# Mutating a minibinder against a staphylococcal iron-sulfur cluster-binding protein

The starting design is a helical minibinder of 94 residues, rich in lysine and glutamate, with no reliably predicted position on its target. That target is an iron-sulfur cluster-binding protein from Staphylococcus, possibly just one domain of it. All structures and binding effects described here are inferred by computation, not observed in experiments.

Target sequence: MAKKPIQRNAIIALAHFKEEDAIPDLKEVAENDPRPLIRATAFWAIGQIQGDLAKPYIMAHYENEDEEVQIEMLKGLEMRRDG

Starting design: SDEMEELIEELEELKEEVKDDKDQKDALEKFIKQAKKVAKSGKKKDKEKLDKFFDKLIEKLGKKPKLAKIALRFLKIANKLVAANDEKVAAANS

Predicted complex (target, then binder):
């Protein structure tokens, strides 16, 4: 029943397109949004877009995040099966 | 508002790429109209409608290269709309 926040659909689309130009804006969301769901989606998308190149950035923020965000941070770094 | 103006410019340019497909053109025009409405009203209901039209836009336009930049601008606008609401709440508390 709960509706997803409006930013989440945009973030998911950017991850699917692998849009490198989105990385600065995704970092702003990942670092500053007060909602764990939205931060998690942004960290996931950064990992999906940059792959292993995102690992230093994501791990630098990892220990300071909520557990639910940490789960998605790690999922974002995993290689996708349909590749 | 500057981000909204840029979004509208990108969307208007995209019209040429979809002019031969009525479904794509219709989805684009509905999204543009709703984006302008959200810019004026700021209401939660209007923002939810914009999100639904965005989903339809992605569904109809698919993998067009320009869609990635539109999604980026949409994210920037969504971030600013959230910031504007926080400012109004803070002002109401003072």
């Amino acid at each position: 029943m709960a509706k997803k926040p409006i930013q989440r659909n945009a973030i998911i689309a950017l991850a699917h397109f692998k849009e490198e130009d989105a990385i600065p804006d995704l970092k702003e969301v990942a670092e500053n949004d007060p909602r764990p769901l939205i931060r998690a989606t942004a960290f996931w998308a950064i990992g999906q877009i940059q792959g292993d190149l995102a690992k230093p950035y994501i791990m630098a923020h990892y220990e300071n995040e909520d557990e639910e965000v940490q789960i998605e941070m790690l999922k974002g770094l995993e290689m996708r099966r349909d590749g | 508002s500057d981000e909204m103006e840029e979004l509208i410019e990108e969307l208007e340019e995209l019209k040429e790429e979809v002019k031969d497909d009525k479904d794509q053109k219709d989805a684009l025009e509905k999204f543009i109209k709703q984006a302008k409405k959200v810019a004026k009203s700021g209401k939660k209901k209007d923002k939810e409608k914009l999100d639904k039209f965005f989903d339809k836009l992605i569904e109809k336009l698919g993998k067009k290269p320009k869609l990635a930049k539109i999604a980026l601008r949409f994210l920037k606008i969504a971030n600013k709309l959230v910031a504007a609401n926080d400012e109004k709440v803070a002002a109401a508390n003072s």

Every mutation is in the binder. Each variant is made from, and compared with, the best design so far.

## Variant 1

Q: What does Glu48→Tyr, in helix 3, do to the starting design?

A: Predicted affinity stays about level. Trading a negative charge for an aromatic ring leaves the binder without a settled position, so there are no dependable contacts to compare. The starting design is retained.

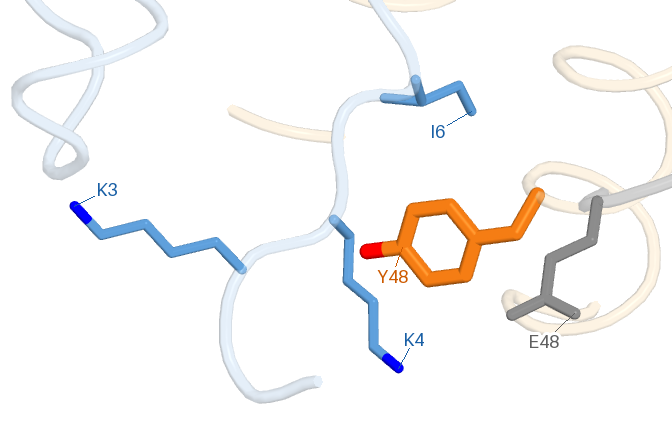
Glu48→Tyr near target Lys3, Lys4 and Ile6, with the old side chain gray, the new one orange and target residues blue. Throughout, dashed lines are the polar contacts of just the one model drawn; the description keeps to bonds found in a majority of the models.

## Variant 2

Q: How does Ala71→Pro, in helix 4, fare?

A: It scores below the starting design and is dropped. Neither version docks reliably, so contacts offer no explanation. Proline cannot donate a backbone hydrogen bond and may disturb the helix.

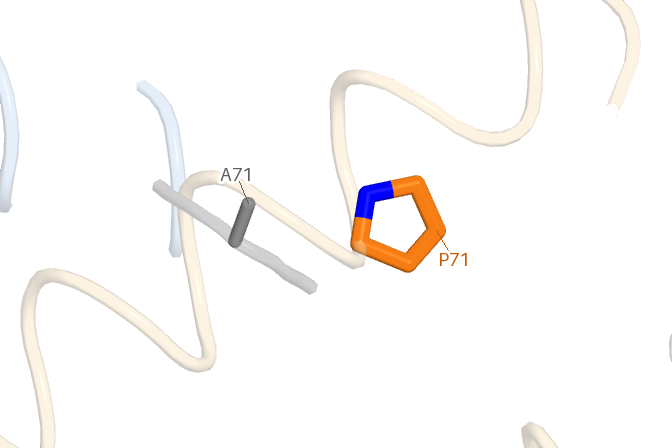
Ala71→Pro, with the old binder laid onto the new pose and no target residue close enough to draw.

## Variant 3

Q: What follows from Asp55→Glu + Ile77→Ala, in helices 3 and 4 respectively?

A: Predicted affinity rises, and both mutations are carried forward. The binder now has a defined pose, in which Glu55 forms a salt bridge with target Lys4 and rests against target Asn9. Glutamate reaches one carbon farther than aspartate and suits helices better, either of which may help. Ala77 makes no consistent target contact but could affect how helix 4 sits, so the credit cannot be divided.

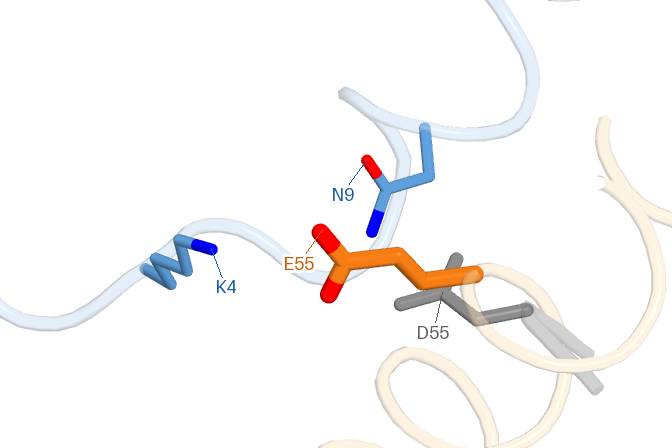
Asp55→Glu with target Lys4 and Asn9.

## Variant 4

Q: Both Lys76→Met + Ala78→Glu lie in helix 4. What is their effect?

A: The variant is less likely to bind, by the model, and is discarded. Lys76 forms a salt bridge with target Asp25, which neutral methionine cannot reproduce. Ala78 lies against target Ile6 and Gln7, where glutamate would add bulk and put a charge beside a hydrophobic side chain. Either could explain why the pose becomes uncertain.

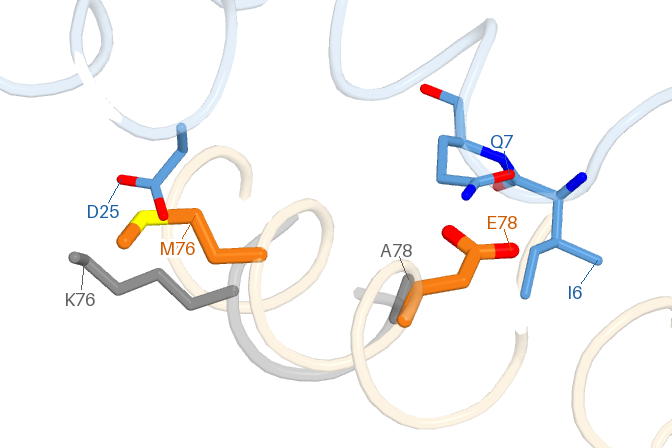
Lys76→Met + Ala78→Glu laid onto the earlier pose, with target Ile6, Gln7 and Asp25.

## Variant 5

Q: What happens with Leu67→Ile + Leu72→Phe, two hydrophobic swaps in helix 4?

A: Predicted affinity falls sharply, and both leucines stay. Leu67 touches target Phe17, while Leu72 covers target Asp21 and Ala22. With the replacements, no dependable pose remains. Isoleucine branches closer to the backbone and phenylalanine is larger and flatter, so shape probably matters at one or both sites.

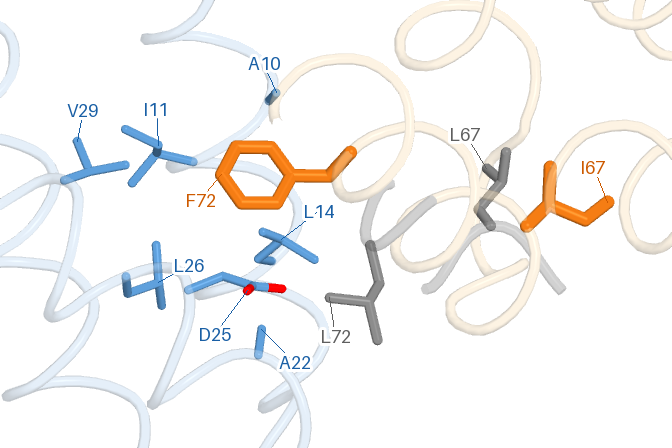
Leu67→Ile + Leu72→Phe, with target residues including Leu14, Ala22 and Asp25.

## Variant 6

Q: How does helix 4 respond to the aromatic pair Ala71→Phe + Lys76→Tyr?

A: This variant scores far below the best design so far and is set aside. Its placement on the target is unresolved. Ala71 sits against target Leu14, possibly with too little room for a ring, and tyrosine gives up the charge that pairs Lys76 with target Asp25. Either or both may be responsible.

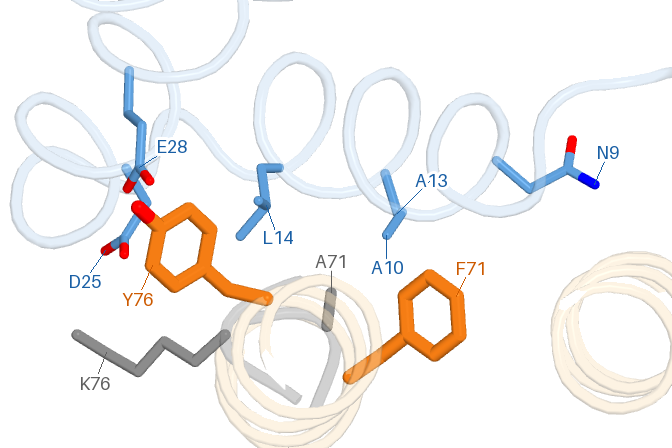
Ala71→Phe + Lys76→Tyr laid onto the earlier pose, with target residues including Leu14 and Asp25.

## Variant 7

Q: What comes of Asp51→Glu + Phe54→Leu, a turn apart in helix 3?

A: By the model, binding becomes much less likely, and neither mutation is kept. Asp51 touches target Ile6 and hydrogen-bonds to target Asn9, while Phe54 lies over target Asn9 and Ala10. The variant no longer docks convincingly. A longer acid could misplace the hydrogen bond, and leucine offers less surface than a ring, but this pair cannot distinguish the two effects.

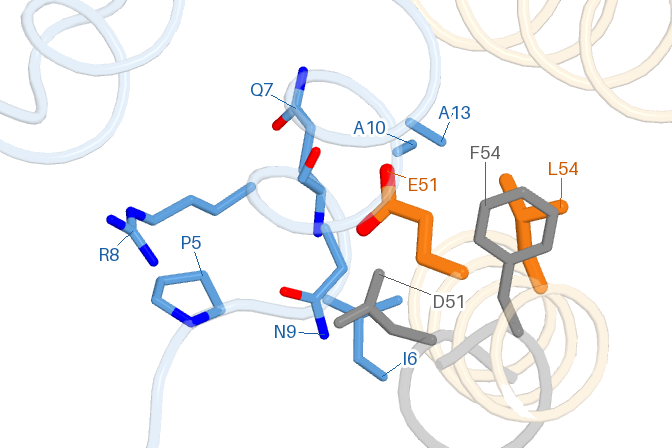
Asp51→Glu + Phe54→Leu, with target residues including Ile6, Asn9 and Ala10.

## Variant 8

Q: What do two amides in helix 4, Leu67→Gln + Ala71→Asn, do?

A: Predicted affinity drops, so the pair is rejected. The original side chains meet target Phe17 and Leu14 respectively, and the variant has no well-defined pose. Amides shed water at a cost, which these hydrophobic partners probably cannot repay with hydrogen bonds.

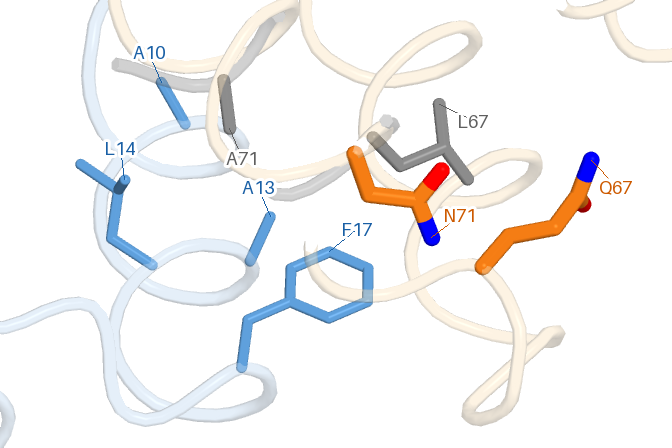
Leu67→Gln + Ala71→Asn laid onto the earlier pose, with target Ala10, Ala13, Leu14 and Phe17.

## Variant 9

Q: Where does Lys47→Trp + Phe54→Tyr, in helix 3, leave the design?

A: It scores about the same, and the best design so far stands. Trp47 touches target Ile6, as lysine does. Tyr54 keeps target Asn9 but exchanges target Ala10 for Ala13. Elsewhere, binder Asn79 gains a hydrogen bond to target Gln7 and binder Leu72 reaches target Asp25, while binder Asp51 and Ile58 lose target Ile6 and Ala13 respectively. These gains and losses may cancel.

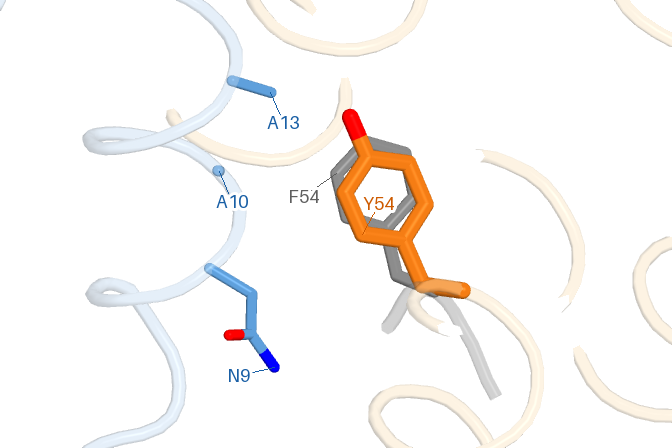
Phe54→Tyr with target Asn9, Ala10 and Ala13.

## Variant 10

Q: What is the effect of Lys47→Ala alone, in helix 3?

A: Predicted affinity climbs steeply, and the mutation is carried forward. The contacts do not explain the gain: alanine touches target Ile6 just as lysine does, and binder Ala78 loses its contact with that residue. Removing a flexible, positive side chain near the target's lysine-rich N-terminus may ease repulsion or crowding, though that is only an inference.

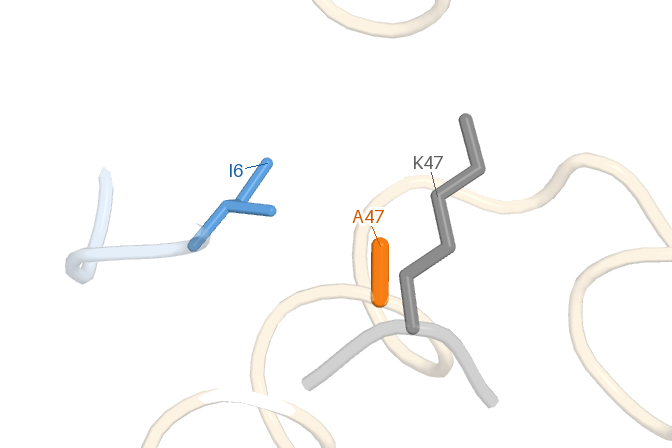
Lys47→Ala beside target Ile6.

## Variant 11

Q: How does the design fare with Glu48→Lys + Ala68→Arg, in helices 3 and 4?

A: It is less likely to bind, by the model, and both mutations are dropped. Arg68 keeps alanine's contact with target Phe17, adds a hydrogen bond to that residue's backbone and forms a salt bridge with target Glu19. Position 48, however, leaves target Ile6 and now sets a positive charge against target Lys4. That repulsion, or arginine's bulk, may outweigh the new bonds.

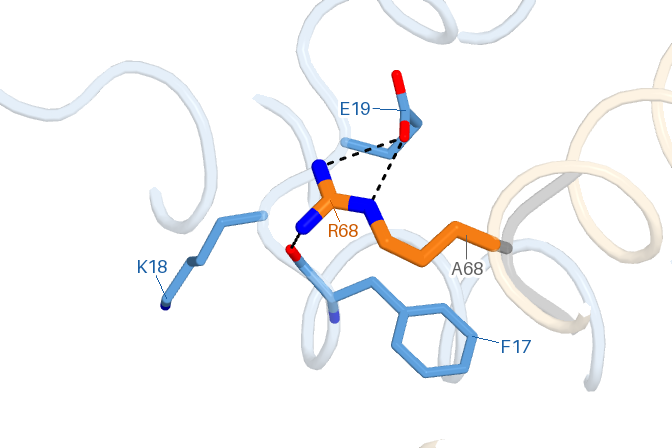
Ala68→Arg with target Phe17, Lys18 and Glu19.

## Variant 12

Q: What does Phe54→Leu, in helix 3, do by itself?

A: It scores far below the best design so far, so phenylalanine stays. Leucine still touches target Ala10 but loses target Asn9, as does neighboring binder Glu55. New contacts from binder Leu72 to target Asp25 and from binder Asn79 to target Gln7 do not compensate. Since tyrosine keeps the Asn9 contact in variant 9, an aromatic ring's reach seems important here.

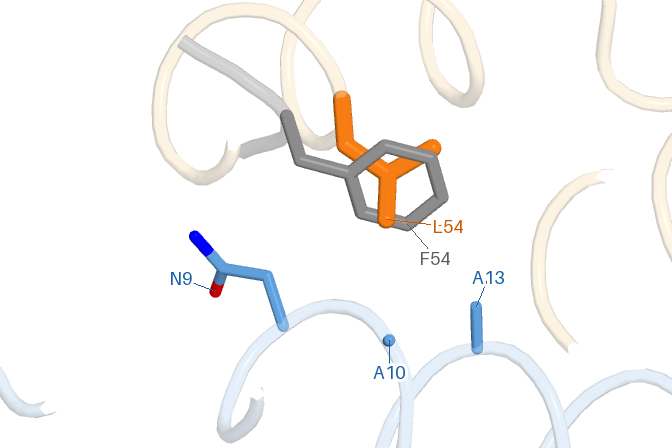
Phe54→Leu with target Asn9, Ala10 and Ala13.

## Variant 13

Q: What results from Ala68→Leu, in helix 4?

A: Predicted affinity falls a long way, and the mutation is discarded. Alanine lies against target Phe17, whereas with leucine the binder's position becomes uncertain. Branched bulk may not fit here, even beside a hydrophobic partner. Arginine, which holds a pose in variant 11, is slimmer near its base and can reach out to polar groups.

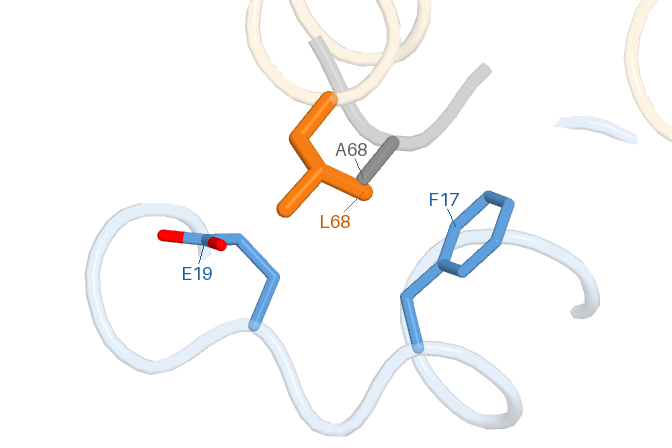
Ala68→Leu with target Phe17 and Glu19.

## Variant 14

Q: How does Ala78→Met + Asp86→Gln, in helix 4, compare?

A: The variant scores below the best design so far and is not kept. Met78 adds target Ile6 to alanine's contact with target Gln7, while position 86 still only grazes target Pro34. Binder Phe54, Ile58 and Leu72 gain contacts, but binder Asp51 loses target Ile6 and its hydrogen bond to the backbone of target Asn9. Binder Glu55 also leaves Asn9. Methionine may be nudging helix 3 out of place, although it is not tested alone.

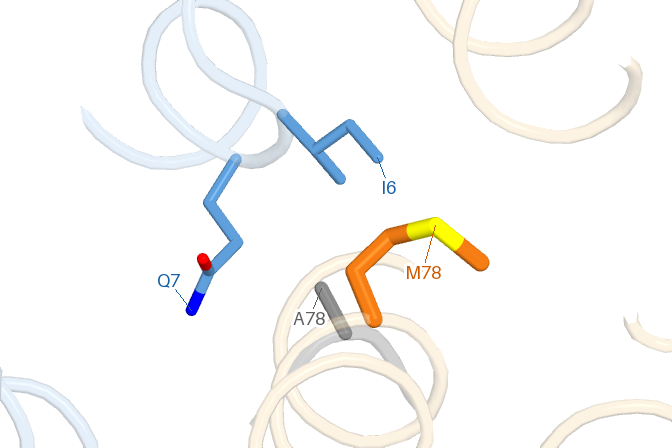
Ala78→Met with target Ile6 and Gln7.

## Variant 15

Q: What changes with Asn79→Lys + Val89→Tyr, also in helix 4?

A: The model makes binding less likely, and the pair is dropped. Asn79 only brushes the target, whereas Lys79 forms a salt bridge with target Glu28. Position 89 has no lasting contact either way. Binder Leu72 gains target Asp25, but binder Asp51 and Glu55 suffer the same losses as in variant 14, which suggests that the new bridge does not make up for a loosened helix 3.

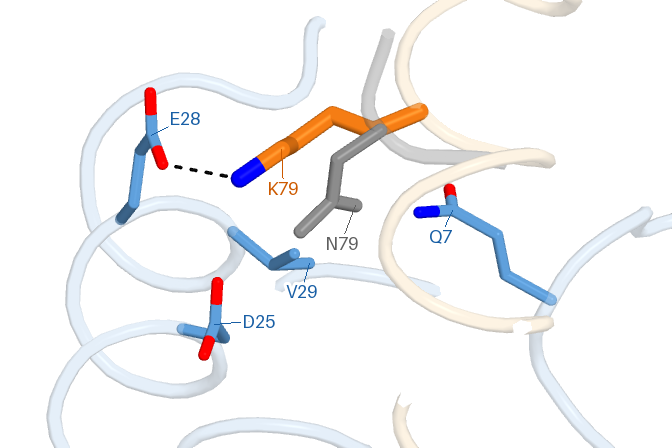
Asn79→Lys with target Gln7, Asp25, Glu28 and Val29.

## Variant 16

Q: What do Asn85→Ile + Asp86→Glu, neighbors late in helix 4, bring?

A: Predicted affinity rises, and both mutations are carried forward. Asn85 has no regular partner, while Ile85 lightly touches target Ile6. The longer Glu86 settles against target Pro34, which aspartate only skims. Both new residues also favor helices more than the old ones do, so the gain may come from contact, helix stability or both.

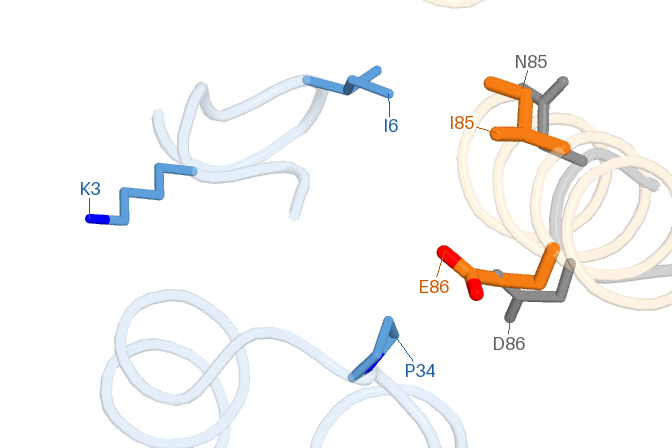
Asn85→Ile + Asp86→Glu with target Lys3, Ile6 and Pro34.

## Variant 17

Q: What is the outcome of Phe54→Val + Glu86→Asp, in helices 3 and 4?

A: Binding is far less likely, by the model, and neither mutation is retained. The pose becomes unreliable. Valine has little of the surface that Phe54 spreads over target Asn9 and Ala10, and aspartate shortens the reach toward target Pro34. Earlier designs dock with Asp86, so valine is the likelier cause, in line with variant 12.

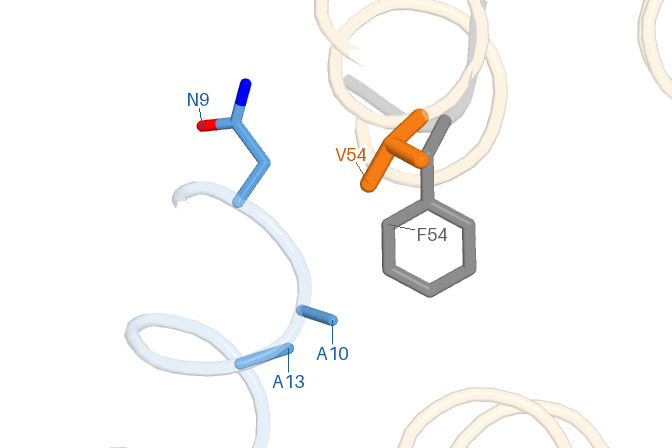
Phe54→Val laid onto the earlier pose, with target Asn9, Ala10 and Ala13.

## Variant 18

Q: How does Ala68→Leu fare now that Ile85 and Glu86 are present?

A: It again scores far below the best design so far and is rejected. Alanine's contact with target Phe17 gives way to an unsettled pose. The same result in two backgrounds supports the idea that leucine fits poorly at this end of helix 4.

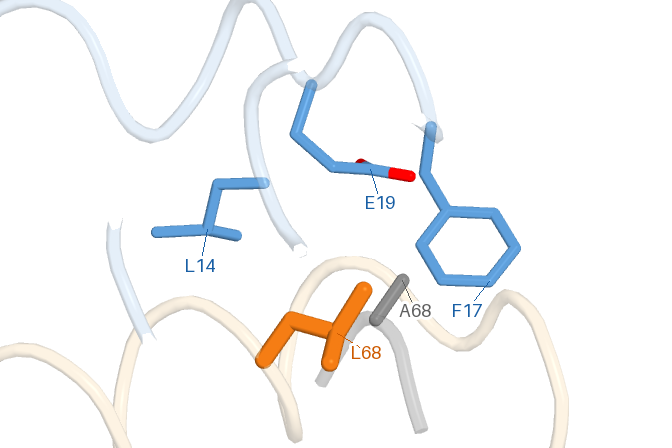
Ala68→Leu with target Leu14, Phe17 and Glu19.

## Variant 19

Q: What happens with Glu48→Ile in helix 3 + Lys63→Phe in the following loop?

A: Predicted affinity falls, and the pair is set aside. Unlike lysine, Phe63 engages the target, at Ala13, His16 and Phe17, and binder Val82 gains target Ile6. However, Ile48 loses target Ile6 and meets target Lys4 without glutamate's complementary charge, while binder Asp51 loses target Pro5. The cost may lie in helix 3, but neither mutation is isolated.

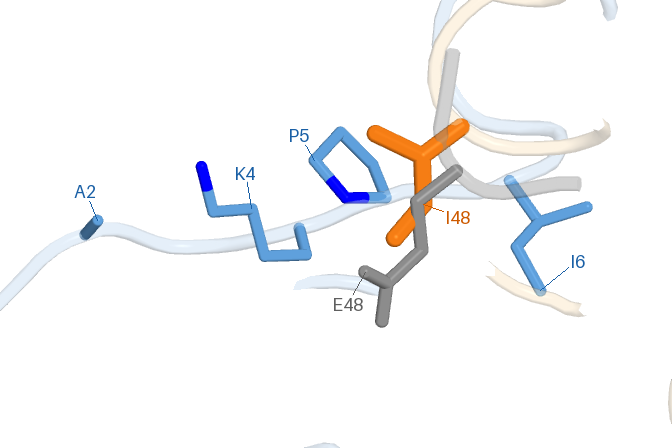
Glu48→Ile with target Ala2, Lys4, Pro5 and Ile6.

## The resulting design

The best design overall is variant 16, which carries Lys47→Ala + Asp55→Glu + Ile77→Ala + Asn85→Ile + Asp86→Glu. It scores far above the start and has a confidently predicted interface.

Final sequence: SDEMEELIEELEELKEEVKDDKDQKDALEKFIKQAKKVAKSGKKKDAEKLDKFFEKLIEKLGKKPKLAKIALRFLKAANKLVAAIEEKVAAANS

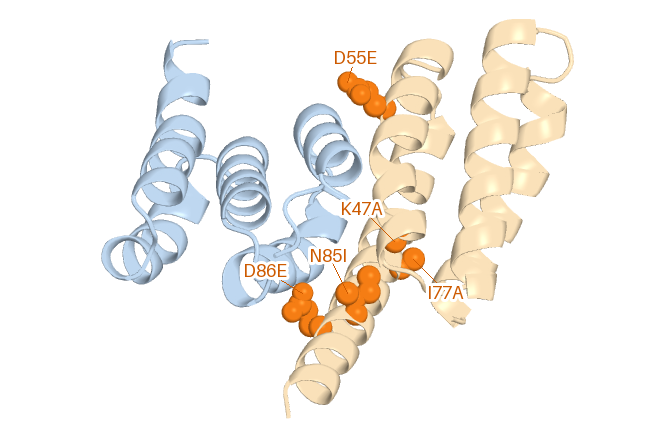
The final complex, with the target pale blue, the binder pale orange and side chains that differ from the start as orange spheres.

## What this target wants from a binder

The predictions favor two helices laid across the target's N-terminal loop and first helices. In binder helix 3, Asp51 hydrogen-bonds to target Asn9 and to the backbone at target Arg8 and Asn9. Position 54 favors an aromatic ring over target Asn9 and Ala10, and position 47 does much better with alanine than lysine beside target Ile6. Glu48 offers a complementary charge near target Lys4. Glu55 finishes against target Asn9, without its earlier salt bridge.

In binder helix 4, the predictions favor retaining small alanines at 68, 71 and 78, facing target Phe17, Leu14 and Gln7 respectively. Leu67, Leu72 and Phe74 supply hydrophobic surface, as does Leu75, which spans target Ile11, Leu14 and Leu26. Lys76 pairs with target Asp25, Asn79 hydrogen-bonds to that residue's backbone, and Glu86 reaches target Pro34. Phe74 and Leu75 are never mutated, and most of the others change only in pairs, so their individual requirements are less certain.

The predictions argue most clearly against leucine at binder positions 54 and 68, and also against proline at 71. They suggest avoiding polar groups against target Leu14 and the ring of Phe17, and protecting helix 3's hold on target Ile6 and Asn9, since variants that add salt bridges or hydrophobic contacts while loosening that hold tend to score lower.